Client: What is the target, and where does the binder sit?

Consultant: The target is NrfC from Escherichia coli O157:H7. The site combines short helical stretches with loops, presenting hydrophobic side chains, cysteines and aspartates.

Client: Here is the target sequence: KTLNINGVRYGMVHDESLCIGCTACMDACREVNKVPEGVSRLTIIRSEPQGEFPDVKYRFFRKSCQHCDHAPCVDVCPTGASFRDAASGIVDVNPDLCVGCQYCIAACPYRVRFIHPVTKTADKCDFCRKTNLQAGKLPACVEACPTKALTFGNLDDPNSEISQLLRQKPTYRYKLALGTKPKLYRVPFKYGEVSQ

And here is the starting minibinder, 65 residues long: MNRIRKLIREFHKSLQAFADGEPTDESARELRREMMRLLRKYGLSEEFFRRMKRIVRILTRIARQ

This is the structural model for those sequences.
Amino acid sequence: KTLNINGVRYGMVHDESLCIGCTACMDACREVNKVPEGVSRLTIIRSEPQGEFPDVKYRFFRKSCQHCDHAPCVDVCPTGASFRDAASGIVDVNPDLCVGCQYCIAACPYRVRFIHPVTKTADKCDFCRKTNLQAGKLPACVEACPTKALTFGNLDDPNSEISQLLRQKPTYRYKLALGTKPKLYRVPFKYGEVSQ
Amino acid sequence: MNRIRKLIREFHKSLQAFADGEPTDESARELRREMMRLLRKYGLSEEFFRRMKRIVRILTRIARQ
């Protein structure tokens, strides 16, 4: 959609070079979003070690929903429970409409959706849309990161911190060739590959 | 909503059988016929028919990969 009066299209950058592989972002996400034991909206994946002792380094890949602009999880939802919010660009789930069919899980190439073990509905990262964002705060993971490796903001505002960062640093997007138009960007760490 | 839930629950068996079996053009056509039968059985709208036909096409493509 090209109509953009006060348009918002939220995205995120993870700077892998600043990530130390701690659990702060995962812990904050669980606390703020009441994520039950056994499932996770966010996972940090550590690479094999790189280099030689004592200069061994690890790359950390942050696995979470990409909030795709062309979201296959939305395309396969029979009830509209899985949707992309036009006002914010956030891909989210309305559990009241979810019938638990798991089509969205099957369709997501990033494998970042699960069935909530209590509600039996689809669940995933929602950029803290109904929690921190509603309270005027940044997503819980962004606020918790001790090295400030995460930047969140409006991709459609050229003056936003995230837009400035994207002009200043080379980034990549996971599985970009699939055409989902992911909105999580990554500043690559030059050491190592991670298996996702 | 209740009719949609019932349809999806019933259709799940057919979709799972298609995905677990050997997907062919014939078995895909059978799956689509079952969806049409269920849509008629539950009296769902023409708009929902169109949506489900698209969804089934996508899901059968994923299952055949």

How do they meet, and how are swaps judged?

Consultant: Binder helix 1 lies along the target's V99, C101 and Y103, while helix 3 covers its D75, V76, P78, Y103 and A107. All structures and outcomes here are computed from a model's assessment of the interface, and none is measured. Each step is compared with the parent, meaning the best design so far.

Client: What does the first step, I55L with L59M, do?

Consultant: The variant is a far poorer predicted binder, so the parent stays. In helix 3, I55 rests against the target's V76, P78 and Y103, and L59 also meets Y103. After the swaps, the binder cannot be placed reliably. Both new side chains are hydrophobic, which suggests that shape matters here, but neither swap can be blamed alone.

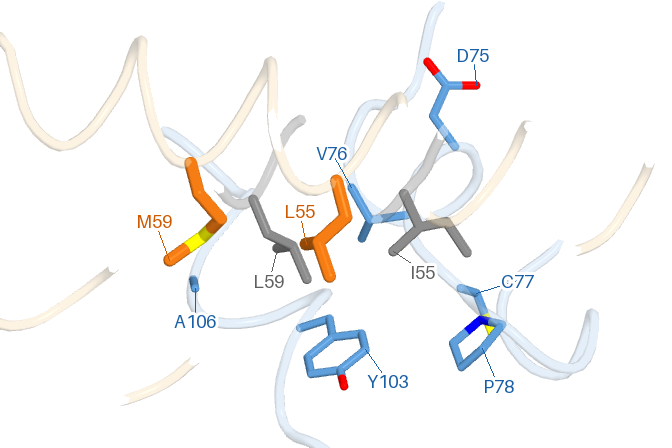
I55L and L59M near target V76, P78 and Y103, with old side chains in gray, new ones in orange and target residues in blue. Here and below, any dashes link polar atoms that lie close in one sampled model; the discussion ignores those that don't recur across predictions.

Client: What about H12N, in helix 1?

Consultant: Predicted binding is much stronger, and this becomes the parent. H12 has no consistent target contact, whereas N12 lies against the target's Y103 and hydrogen bonds to it. The compact amide probably fits beside the tyrosine better than the histidine ring does. The gain comes despite binder R5 losing its hydrogen bond to the backbone of target C98.

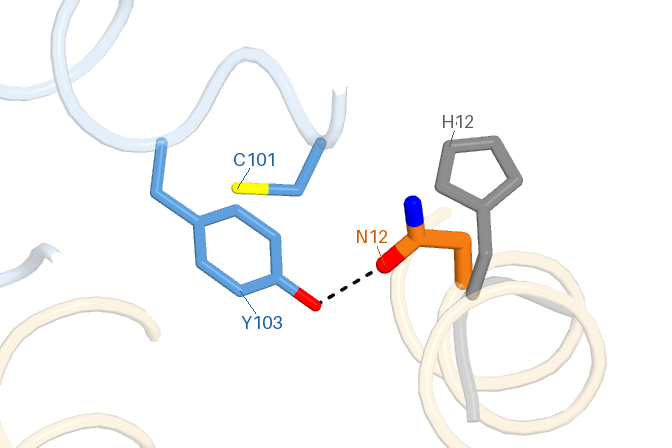
H12N beside the target's C101 and Y103.

Client: How does R5K with R50K fare?

Consultant: Predicted binding is essentially unchanged, and neither swap is kept. In helix 1, K5 leans on the target's V99 as R5 does, plausibly because both have a long hydrocarbon stem. Position 50, in helix 3, makes no lasting contact either way. Binder I8 loses touch with target C101 at no evident cost.

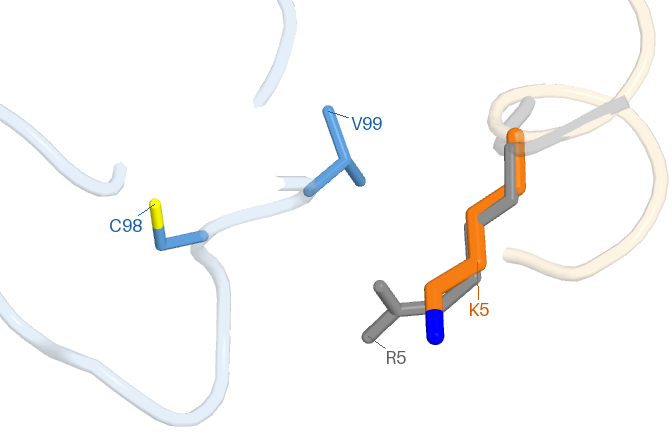
R5K next to target C98 and V99.

Client: And I4T together with I55N?

Consultant: That pair is expected to reduce affinity sharply, so it is dropped. I4, in helix 1, only grazes the target's T79 and V99, while I55 sits among its V76, P78 and Y103. The variant has no dependable bound arrangement. A polar amide may be poorly suited to that hydrophobic patch, although I4T could contribute too.

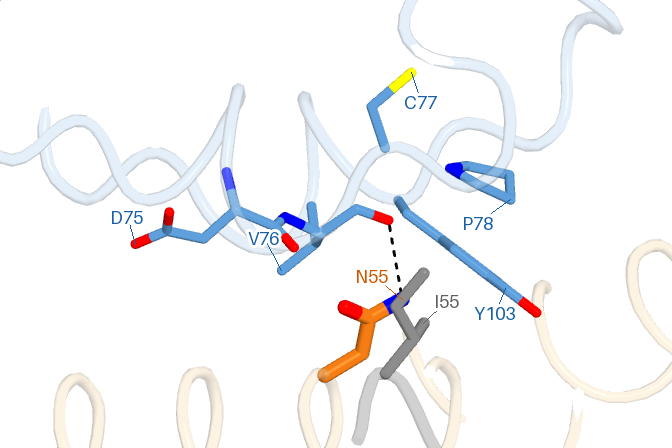
I55N with the target's V76, P78 and Y103.

Client: What happens with M52I alone?

Consultant: It is far inferior by the score, and the parent stands. M52, in helix 3, contacts the target's P78, and with isoleucine there the model finds no convincing placement for the binder. Methionine is slender and flexible, whereas isoleucine branches next to the backbone, so the likely problem is fit.

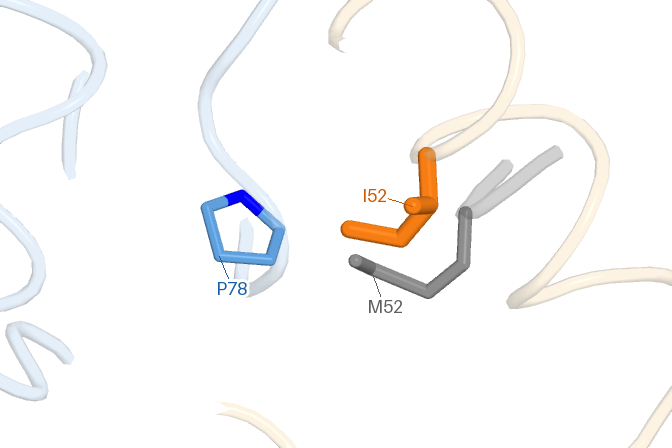
M52I beside target P78.

Client: Next is K13R with I55A. How does it compare?

Consultant: It is a better predicted binder, and both swaps carry forward. Position 13, in helix 1, has no regular target contact before or after. A55 keeps target V76 but gives up P78 and Y103.

The neighbors also shift. Binder M52 moves from target P78 to Y103, and I58 gains target D75. R51 picks up target T79 while losing its hydrogen bond to the P78 backbone, and I8 also leaves P78. A small residue at 55 may let the helices settle differently, which would fit the poor results with the larger leucine and asparagine. However, every swap at 55 comes with a second one, so its share is uncertain.

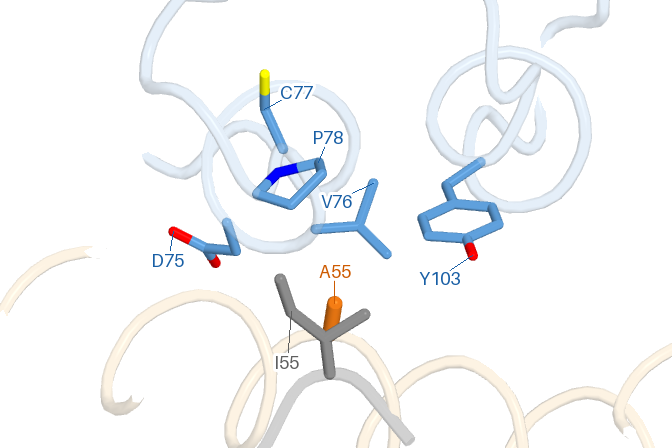
I55A among target D75, V76, P78 and Y103.

Client: What do two tryptophans in helix 1, R5W and L15W, do?

Consultant: The variant is predicted to bind more weakly and is set aside. W5 retains the contact with target V99, but W15 only brushes Y103, which L15 sits firmly against. New contacts from binder I8 to V99 and from F11 to Y103 do not compensate. The large ring may fit badly at 15, though the two swaps are not separated.

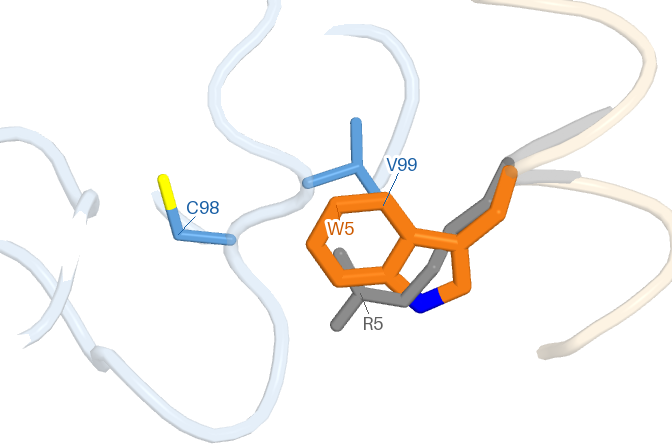
R5W alongside the target's C98 and V99.

Client: What about N2E?

Consultant: It is level with the parent by the score, so N2 stays. Neither residue, at the start of helix 1, holds a target contact. Hydrogen bonds appear from binder N12 to the backbone of target C101, and from R51 to that of target C77, so added bonds in a model need not mean a better design.

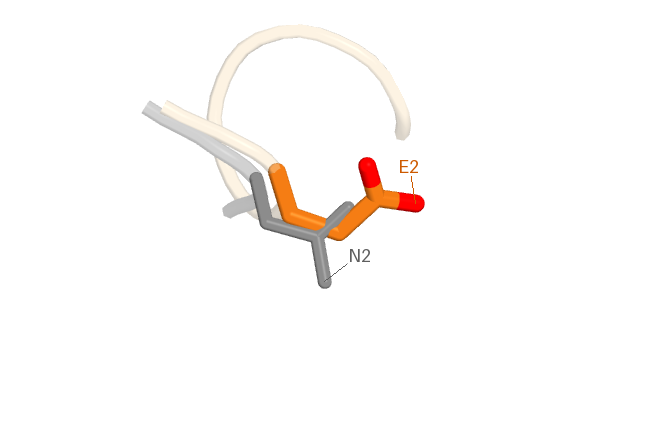
N2E, with no target residue near enough to draw.

Client: How does F11D with R54T turn out?

Consultant: Predicted binding is far weaker, and the parent is retained. F11, in helix 1, just skims the target's Y103, and R54, in helix 3, lies against its D75. The variant's placement is too uncertain to read contacts from. Adding a carboxylate near a hydrophobic surface could hurt, as could removing a positive charge beside an aspartate. F11 might also support the binder's own fold.

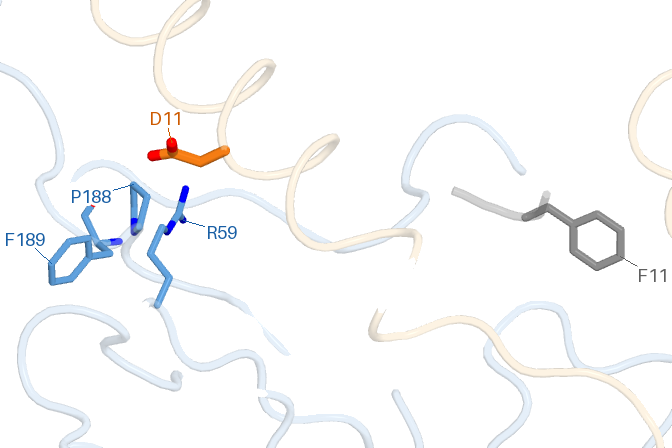
F11D, with the old binder overlaid on the new pose and target R59, P188 and F189 drawn.

Client: And M1V, in the loop at the binder's tip?

Consultant: It is expected to reduce affinity, so M1 remains. Methionine reaches the target's L97, while valine loses that contact and only glances off V99, presumably because it is too short. Binder F48 gains target T79, and N12 bonds to the backbone of target C101, without making up the difference.

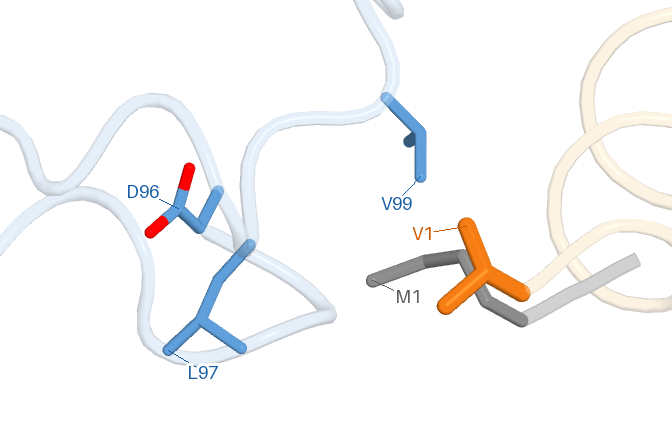
M1V near target D96, L97 and V99.

Client: What does R5K do by itself on this parent?

Consultant: Predicted affinity is about the same, and R5 is kept. Either side chain rests on the target's V99. This agrees with the earlier paired step and suggests that the contact does not need arginine's particular head group.

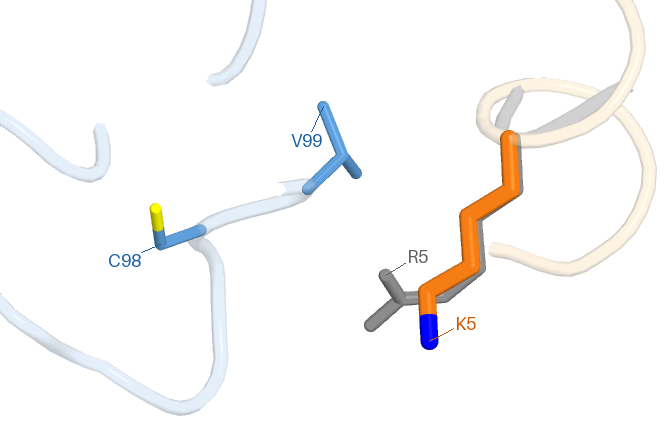
R5K with the target's C98 and V99.

Client: What about R54N with L59I, both in helix 3?

Consultant: That makes a poorer predicted binder, which is not carried forward. Where R54 lies against target D75, N54 hydrogen bonds to its backbone. L59 spans target V76 and Y103, but I59 keeps only Y103. Binder A55 gains Y103 as L15 loses it. The missing positive charge, the altered branching at 59, or both could be responsible.

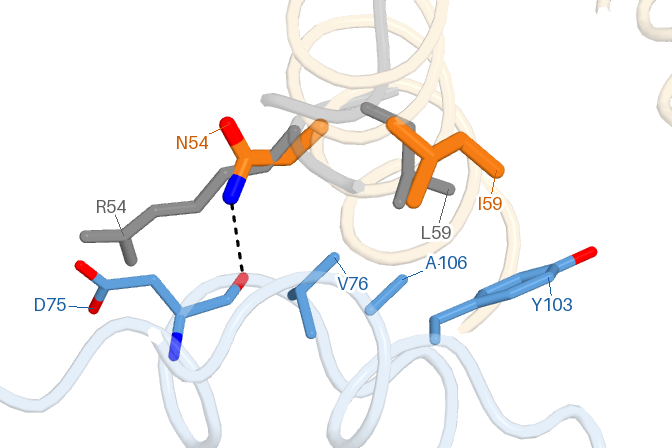
R54N and L59I with target D75, V76, Y103 and A106.

Client: How does I62L compare?

Consultant: No real change in affinity is expected, and the parent keeps I62. Both residues, near the end of helix 3, touch the target's A107. This edge of the interface seems to accept either hydrophobic shape.

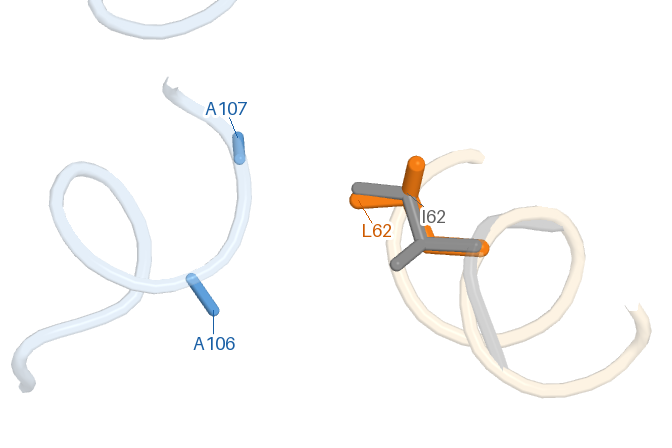
I62L beside the target's A106 and A107.

Client: And K6R with F49Q?

Consultant: The variant is predicted to bind slightly more tightly and becomes the parent. Neither position 6 in helix 1 nor 49 in helix 3 has a persistent target contact, before or after. Binder N12 gains a hydrogen bond to the backbone of target C101, but that bond also appears with N2E and M1V, which bring no improvement. The contacts do not really explain this small gain.

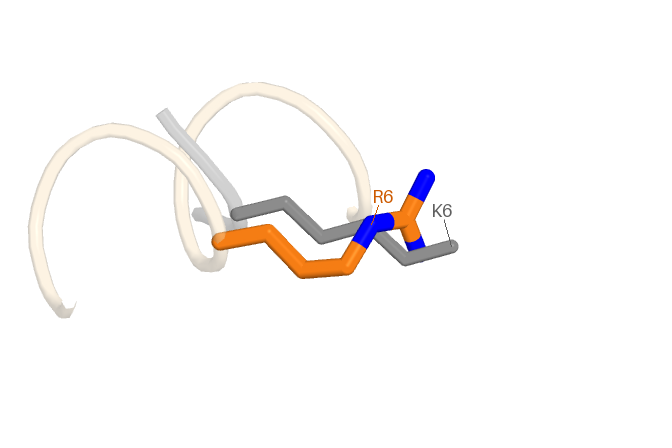
K6R, with no target residue close enough to show.

Client: Which design ranks highest overall?

Consultant: The one carrying K6R, H12N, K13R, F49Q and I55A. It is a far better predicted binder than the start, and its interface is modelled with confidence.

Its sequence is: MNRIRRLIREFNRSLQAFADGEPTDESARELRREMMRLLRKYGLSEEFQRRMKRAVRILTRIARQ

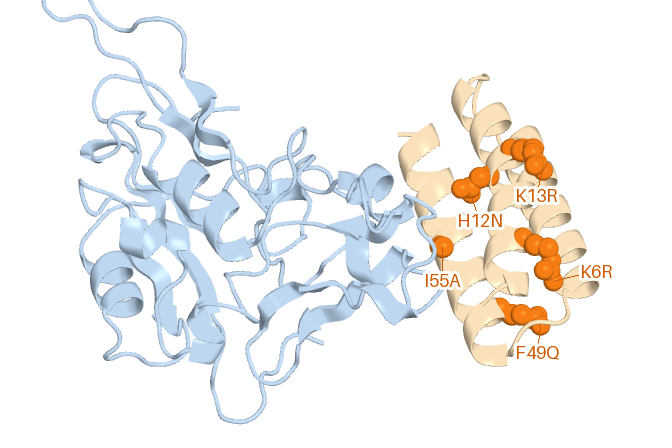
The whole final complex, with the target in pale blue, the binder in pale orange and side chains that differ from the start as orange spheres.

Client: So what does this target want from a binder?

Consultant: The predictions favor surrounding the target's Y103 with hydrophobic side chains, here binder I8, L15, M52 and L59, plus a compact polar partner at 12. Asparagine there is the clearest single gain, and in the best design it hydrogen bonds to both Y103 and the C101 backbone.

Along helix 3, they favor a flexible methionine at 52 and, on paired evidence only, a small residue at 55 against target V76 and an arginine at 54, which forms a salt bridge with target D75. Binder F48 and R51 cover target P78, and I58 covers D75 and V76, though none of those three is varied. At the edges, a long methionine at 1 suits target L97, arginine or lysine at 5 suits V99, and isoleucine or leucine at 62 suits A107.

They argue against isoleucine at 52 and valine at 1. With blame shared between paired swaps, they also disfavor leucine or asparagine at 55, tryptophan at 15, aspartate at 11, short neutral residues at 54 and replacing the leucine at 59. Near the center of this site, even a swap between similar hydrophobic residues can carry a large predicted cost.